The target was a Peptidase C39 domain-containing protein from Chitinophaga: MDMIQTSNPQSKKHPFPHCKQRGKTDDGPACLHILSTHFGKNFTPEYVRSLWATAESGSPLQDLGDAAGKIGFGTLGAKVSLADLLSLDLLPCIGYWDQRRFIVVYKIRGDKIYVSDPAAGLITLDKSDFLRGWTQDGEYGIMLYLDPSPPDF

The starting design was a 68-residue minibinder: MTLRVLFGSNRRLSPAEFLRSFRPLEVLSVSEDGDTVRARVRLRLRRRTFEFEAEAQAGRPYVEFRRA

Co-folded model of the target and the binder:
């Protein structure tokens, strides 16, 4: 589904795609929808939610990775430091926030981290606030990288 | 840099099984010694290519990737 708020190609200055979650457990599907739109797919939110229909793992991260795989993304989940996140330079990616929900990190400039949050929309965090919510130990957080492999995606 | 690559989309795989099955990953060389598997690997992600020294150990829930 095309995200209607970003469907106008003439609006080059429009912000990164966002997708508001419907209720507490819709953050995973919202993040996947945001990234699929970013990479040029036009899925409906309902179709993306349907990818969770067979979720059996009990792990939200695994369920999200499995859902992304069903629509052709390669996936890589990793614990990384902020320094590694910057060095890899593979934004946008999906971050695991407060050990309970997902956000999309799409840009980092200086000490500002730009987030497409299913709960809050497009927000900007400073570095200390980002590290507090993204990491559990103050050093490492979990990122899920999605790769739109051309033949399958 | 050091990454801790989680094989979280399939918790039933050992780290060594993950290395052998992970498609974006090309294993350039591998050595096994007891409970430890070490490999030189090439990771292609979003048209970027990275080379790492990977280390997998029995009982560890991640594979450690270090850039040379």
């Amino acid at each position: 589904m095309d995200m209607i708020q970003t469907s106008n190609p003439q609006s080059k200055k429009h912000p990164f795609p966002h997708c508001k979650q419907r209720g507490k457990t819709d953050d995973g599907p919202a993040c996947l929808h945001i990234l699929s739109t970013h990479f040029g797919k036009n899925f409906t939110p309902e179709y993306v939610r349907s990818l969770w229909a067979t979720a059996e793992s009990g792990s939200p991260l695994q369920d999200l990775g499995d859902a992304a795989g069903k629509i052709g993304f390669g996936t890589l989940g990793a614990k990384v430091s902020l320094a590694d996140l910057l060095s890899l330079d593979l934004l946008p990616c999906i971050g695991y926030w407060d050990q309970r929900r997902f956000i999309v990190v799409y840009k980092i400039r200086g000490d500002k981290i730009y987030v497409s949050d299913p709960a809050a929309g497009l927000i900007t965090l400073d570095k200390s606030d980002f590290l507090r919510g993204w990491t559990q130990d103050g050093e490492y957080g979990i990122m899920l990288y999605l790769d739109p492999s051309p033949p399958d995606f | 840099m050091t990454l801790r690559v989680l094989f979280g989309s399939n918790r039933r795989l050992s780290p060594a099984e993950f290395l052998r099955s992970f498609r974006p990953l090309e294993v350039l060389s591998v050595s096994e010694d007891g409970d430890t598997v070490r490999a030189r690997v090439r990771l292609r992600l979003r048209r970027r290519t990275f080379e790492f020294e990977a280390e997998a150990q029995a009982g560890r829930p991640y594979v450690e990737f270090r850039r040379a």

The site centred on a target strand, where Gly77 and Lys79 made backbone hydrogen bonds with the binder's first strand. Nearby, target Leu76, Leu88 and Leu90 offered hydrophobic surface, and the loop around target Pro92 offered backbone groups for hydrogen bonding. All structures and binding outcomes here were computed, not measured. Substitutions are always in the binder, and each mutant was compared with the best design up to that point, called the reference.

When V5F was introduced, the prediction was looser binding. Val5, in the binder's first strand, rested against target Leu76. Phenylalanine kept that contact and also reached target Ala78, so lost contacts did not explain the result. The ring may have been an awkward fit beside the paired strands, where a compact, β-branched valine tends to sit well.

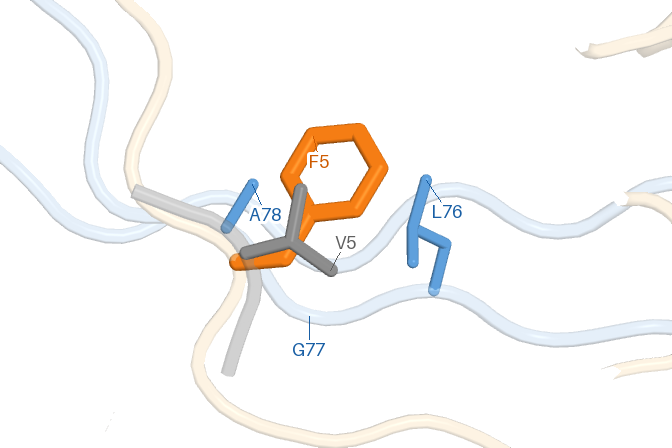
V5F beside target Leu76, Gly77 and Ala78, with the old side chain gray, the new one orange and target residues blue. In every panel, a dashed line is a polar contact in that particular model; the discussion ignores those that don't recur across predictions.

For V5H, the modelled consequence was much worse binding. Histidine only grazed target Leu76 and Gly77, and the binder shifted: its Leu3 came away from target Asp84, and its Leu6 from target Gly77 and Ala78. Both rings fared worse than valine, and the more polar one was probably also a poor partner for a leucine.

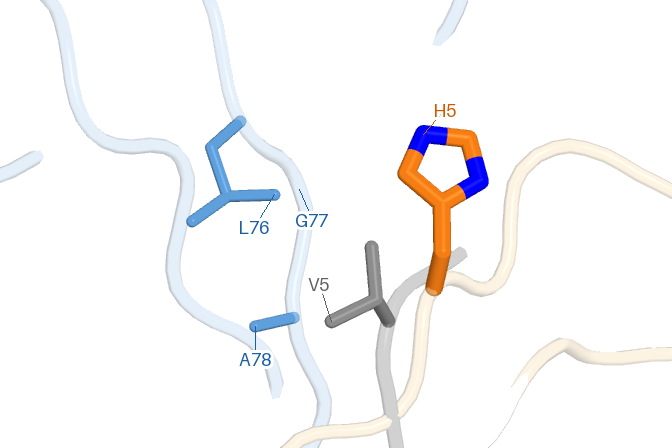
V5H with target Leu76, Gly77 and Ala78.

In mutant M1P/R11Y/F50L, predicted binding was greatly diminished. Tyr11, in a binder loop, settled against target Gln62, which arginine had only brushed. However, Pro1 lost methionine's packing against target Asp84 and Leu88, and Leu50, in the fourth strand, lost phenylalanine's against target Leu88 and Leu90. Uncovering these leucines was a plausible cost, though no substitution was tested alone.

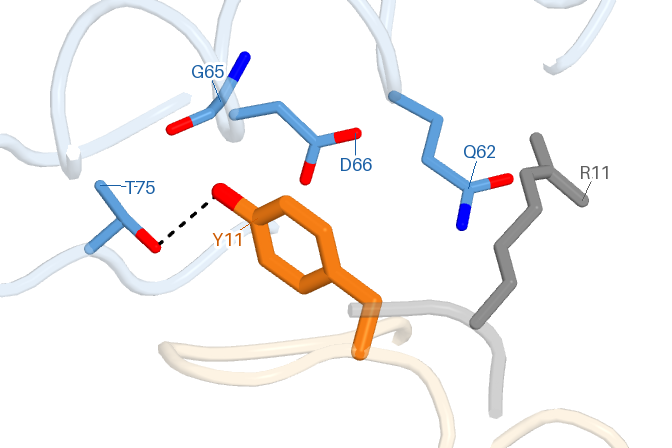
R11Y near target Gln62, Gly65, Asp66 and Thr75, with the old binder laid onto the new pose.

The L45A/R48L/F50V variant was expected to bind less tightly than the reference. Leu45, in the binder's third strand, had lain against target Leu90, Tyr145 and Asp147, whereas alanine hardly reached the surface. Binder Leu48 touched target Leu88 and Asp89 but could not make arginine's hydrogen bonds to their backbone, and binder Val50 retained only target Leu88. Every changed position gave up packing against target Leu90, which may have contributed.

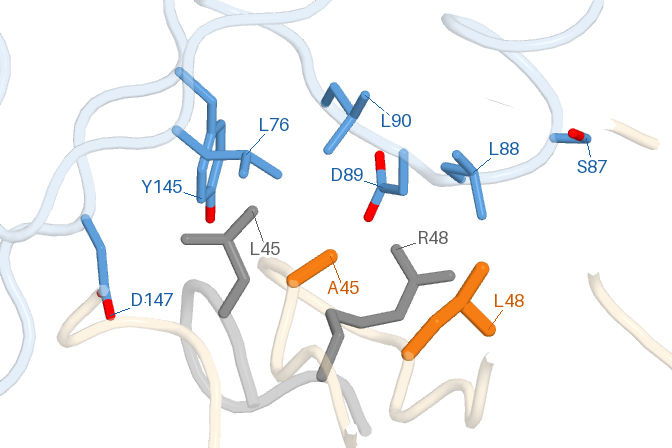
L45A and R48L among target residues including Leu88, Asp89, Leu90 and Tyr145.

Introducing L45G gave looser binding in the model. With no side chain to replace leucine's contacts, Gly45 had no lasting hold on the target, and the binder adopted a different pose. This suggested that the leucine helped seat it, although glycine can also destabilize a strand.

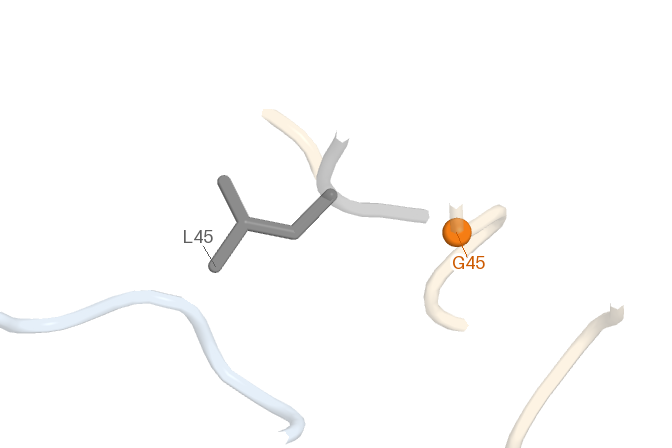
L45G, with the old binder laid onto the new pose and no target residue close enough to draw.

With L45M, predicted binding held about level. Methionine preserved the contacts with target Leu90, Tyr145 and Asp147 and added target Leu76. A flexible hydrophobic side chain of similar size apparently did the same job, but the extra contact brought no clear benefit, so the reference kept Leu45.

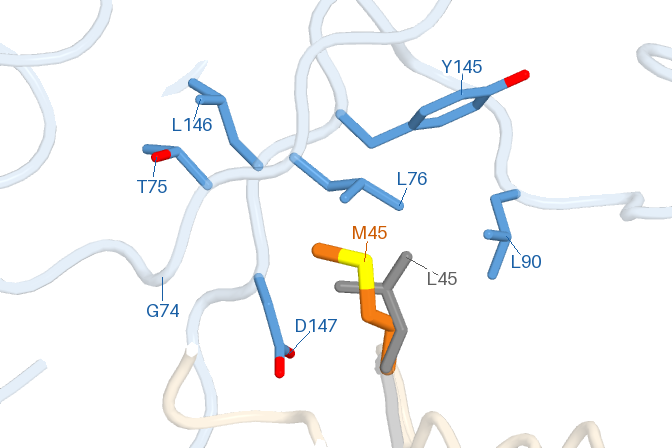
L45M among target residues including Leu76, Leu90, Tyr145 and Asp147.

In mutant R46L, computed binding was roughly preserved. Arg46, in a binder loop, had hydrogen-bonded to the backbone of target Leu90, Leu91, Pro92 and Leu146. Leucine lost those bonds, yet still leaned on target Phe39 and Leu90 and kept the bond from its own backbone to target Asp147. Arginine's bonds may have done little more than repay the cost of removing its charged group from water. The substitution was not carried forward.

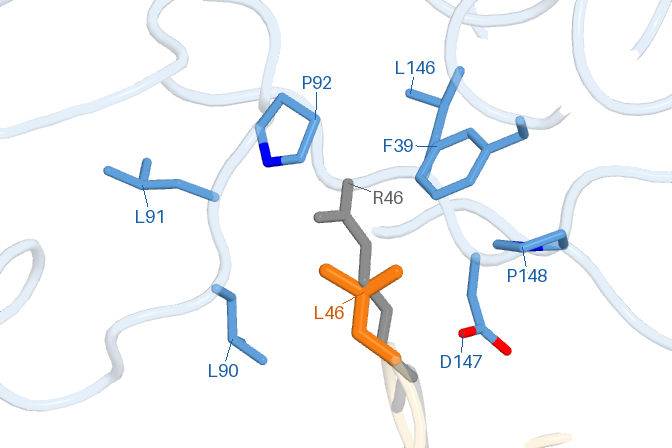
R46L with target Phe39, Leu90 to Pro92 and Leu146 to Pro148.

The L45R variant was predicted to bind more weakly than the reference. In place of leucine's packing, arginine formed a salt bridge with target Asp89 and a hydrogen bond to the backbone of target Leu88, with the binder in a different pose. Alongside the glycine and methionine results, this suggested that position 45 needed hydrophobic bulk, which new polar contacts did not replace.

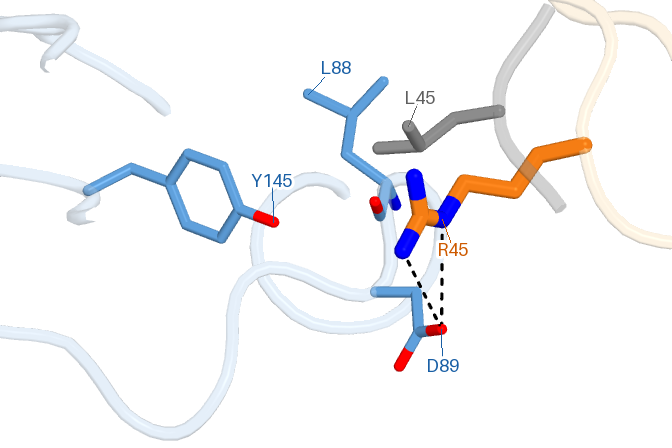
L45R near target Leu88, Asp89 and Tyr145, with the old binder laid onto the new pose.

When L3I/R11K/R48K was introduced, the prediction was tighter binding. In the binder's first strand, Ile3 stayed against target Asp84 and exchanged target Leu88 for Val80. Binder Lys48 gave up packing against target Leu90, kept the hydrogen bonds to the backbone of target Leu88 and Asp89, and added a salt bridge to the latter. Binder Lys11 made no consistent contact. Isoleucine's preference for strands or the new charge pair could have helped, but their effects were not separated. All three substitutions entered the new reference.

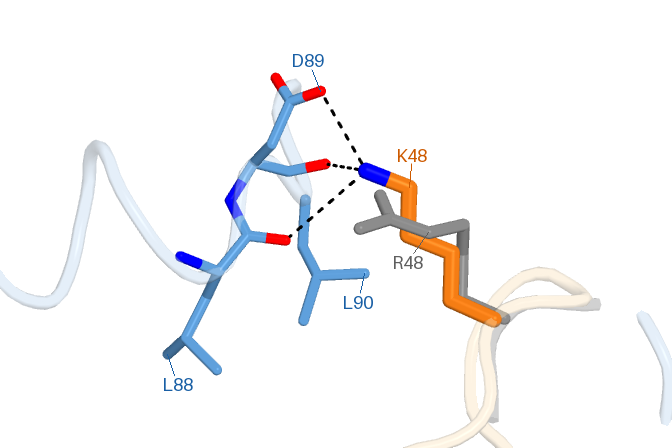
R48K beside target Leu88, Asp89 and Leu90.

For L6E, the computed consequence was far worse binding. Binder Leu6 had paired its backbone with target Gly77 while nestling against that residue, Ala78 and Ile142. Glutamate only skimmed target Gly77, losing both the packing and the hydrogen bond. A charge was probably hard to accommodate on this nonpolar patch, and the strand pairing appeared to suffer with it.

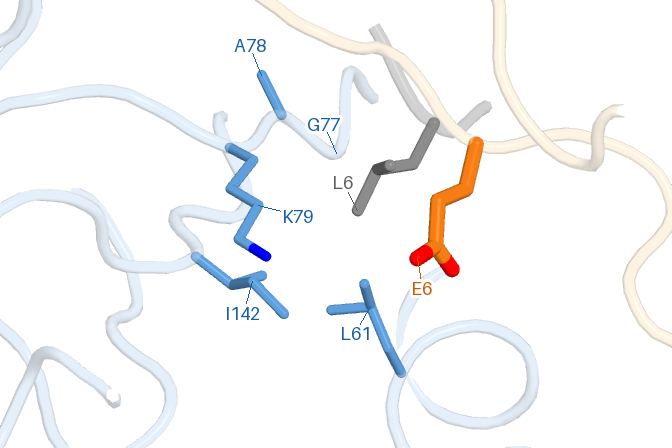
L6E with target Leu61, Gly77 to Lys79 and Ile142.

In mutant F22H, predicted binding was enhanced. This binder loop position traded phenylalanine's contact with target Leu76 for a histidine hydrogen bond to the backbone of target Thr75. Its neighbour Arg23 also gained bonds to the backbone of target Gly72 and Ser149. A polar ring seemed to suit the available backbone here and may have positioned the loop better. His22 became part of the reference.

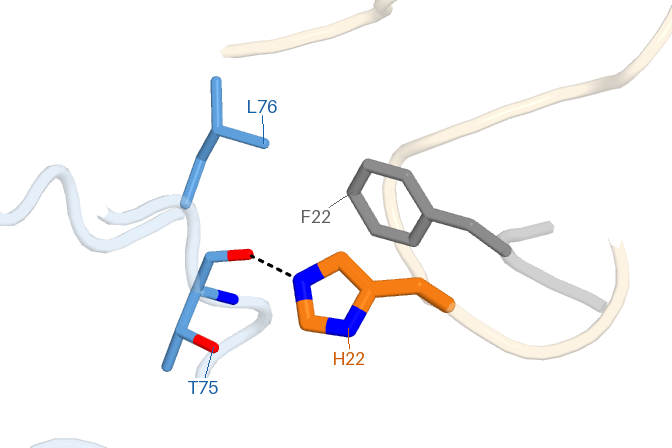
F22H beside target Thr75 and Leu76.

The R46E variant was expected to bind far less tightly than the reference. Glutamate retained only the contact with target Phe39, losing even the backbone bond to target Asp147 that leucine had preserved. Since leucine had been tolerated in the earlier background, losing arginine seemed an insufficient explanation. More likely, a negative charge was unwelcome among backbone carbonyls and close to that aspartate.

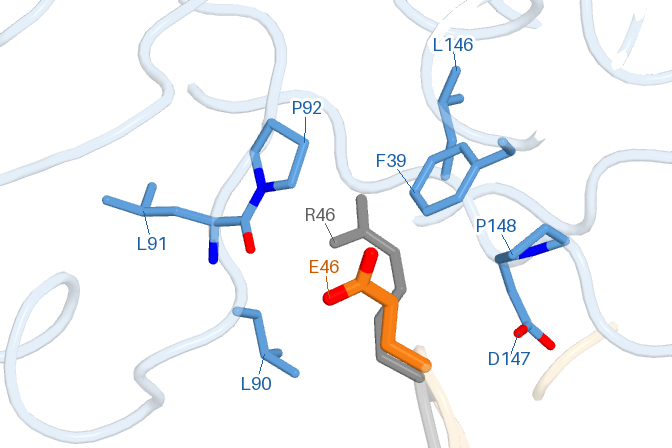
R46E with target Phe39, Leu90 to Pro92 and Leu146 to Pro148.

Introducing L6A/K11P/R23N led to much looser modelled binding. Binder Ala6 kept the backbone bond to target Gly77 but lost leucine's packing. Binder Pro11 still met target Gln62 but lacked the salt bridge to target Asp66 that lysine made in this reference. Binder Asn23 lost arginine's links to target Gly72, Ser149 and Asp152, and neighbouring His22 let go of target Thr75. With losses so widespread, no single substitution could be blamed.

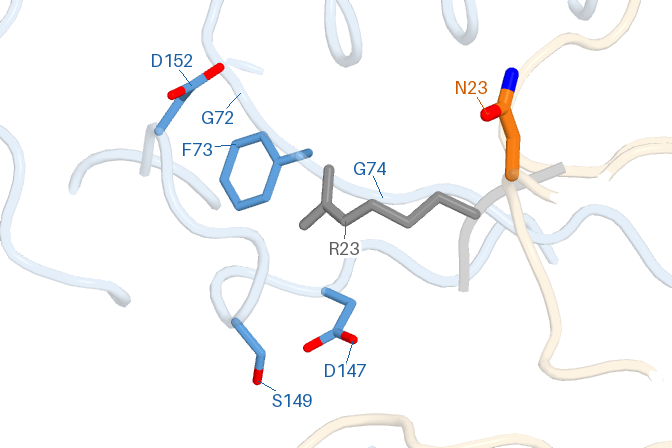
R23N with target Gly72 to Gly74, Asp147, Ser149 and Asp152.

With P24L, predicted binding improved. Proline, in the binder loop that carried His22, had only lightly touched target Gly74, Thr75 and Asp147, and leucine packed against all of them. The longer side chain probably filled space beside the glycine, where the lack of a target side chain allows a close approach. Leu24 was carried into the reference.

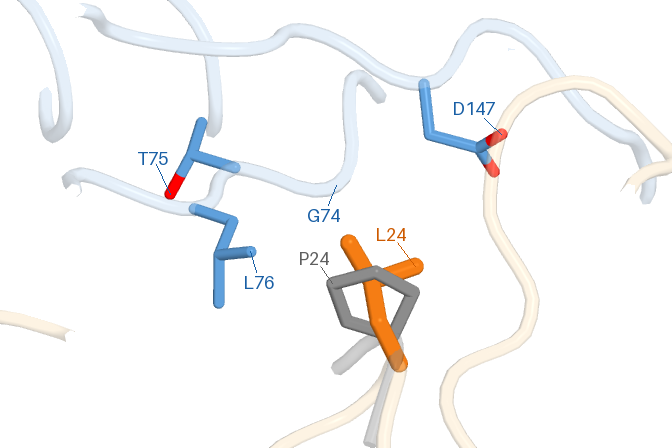
P24L beside target Gly74, Thr75, Leu76 and Asp147.

In mutant K11N/L24E/R67K, computed binding was diminished. Binder Glu24 still lay against target Gly74, but lost leucine's other packing and brought a negative charge close to target Asp147. Binder positions 11 and 67, the latter in the fifth strand, lost only glancing contacts. Repulsion and poorer packing at position 24 were a reasonable suspicion, though that substitution was not isolated.

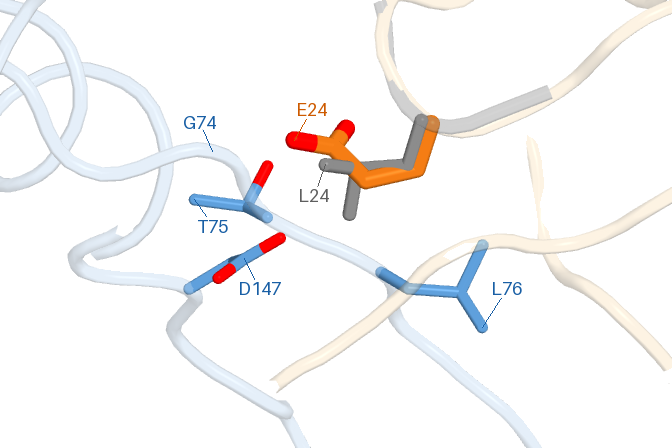
L24E beside target Gly74, Thr75, Leu76 and Asp147.

The R23K variant was predicted to bind about as well as the reference. Binder Arg23 had hydrogen-bonded to the backbone of target Gly72, Phe73 and Ser149 and formed a salt bridge with target Asp152, whereas lysine made only faint contacts. The contacts did not explain the steady outcome; perhaps these polar interactions were worth little in competition with water. The reference kept arginine.

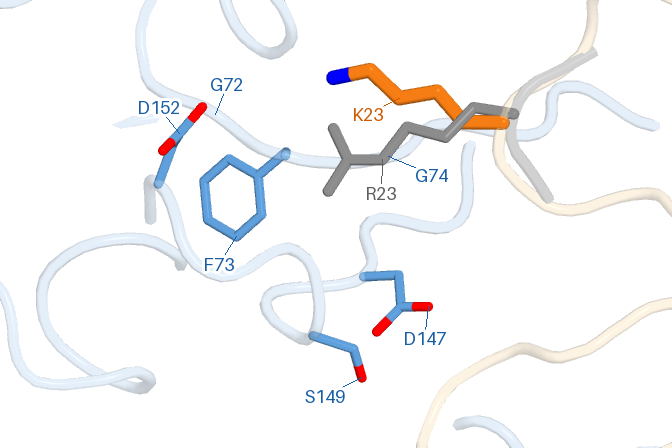
R23K with target Gly72 to Gly74, Asp147, Ser149 and Asp152.

When T2K was introduced, predicted binding stayed about steady. At the start of the binder's first strand, threonine had grazed target Asp84. Lysine did likewise and also brushed target Tyr140, but formed no salt bridge. The position appeared peripheral, and the substitution was not kept.

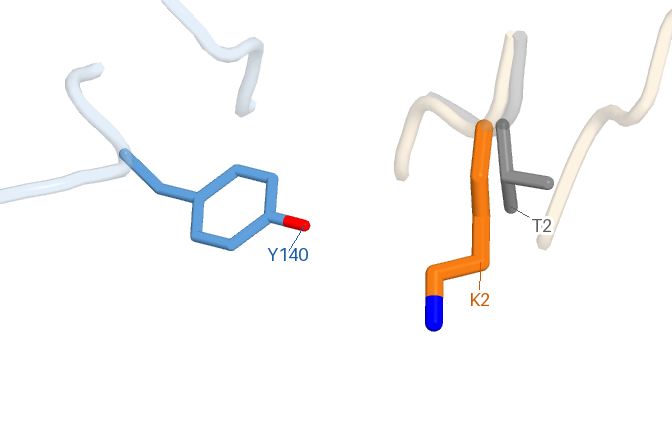
T2K near target Tyr140.

The best design overall carried L3I/R11K/F22H/P24L/R48K. It was predicted to bind far better than the starting design, with a confidently modelled interface. Its sequence was: MTIRVLFGSNKRLSPAEFLRSHRLLEVLSVSEDGDTVRARVRLRLRRKTFEFEAEAQAGRPYVEFRRA

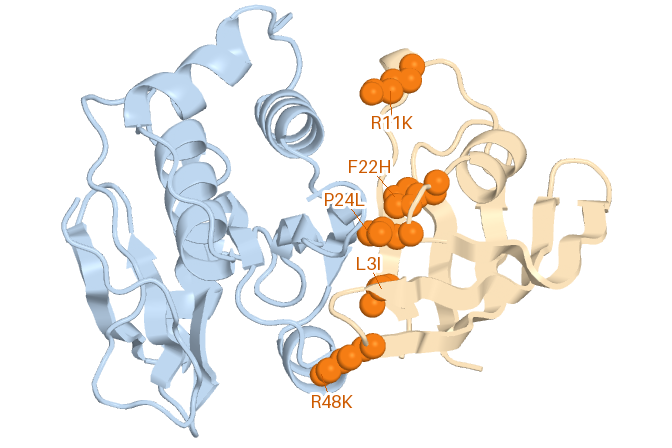
The whole final complex, with the target pale blue, the binder pale orange and side chains that differ from the start as orange spheres.

Taken together, the predictions favored a binder that paired its backbone at positions 4 and 6 with target Lys79 and Gly77, supported by aliphatic side chains: a compact valine at 5 against target Leu76, and leucine at 6 against target Ala78 and Ile142. Binder position 45 did best with leucine or methionine over target Leu90 and Tyr145. Binder Phe50 covered target Leu88 and Leu90, although its value was only tested alongside other substitutions.

Around that core, the predictions favored histidine at binder position 22 to reach the backbone of target Thr75, and leucine at 24 to fill in beside target Gly74. Binder Ile3 and Lys48 were favored as part of a group, while position 46 accepted arginine or leucine and position 23 arginine or lysine. The things to avoid were aromatic rings at 5, glycine or arginine at 45, and acidic side chains at 6, at 46 and probably at 24.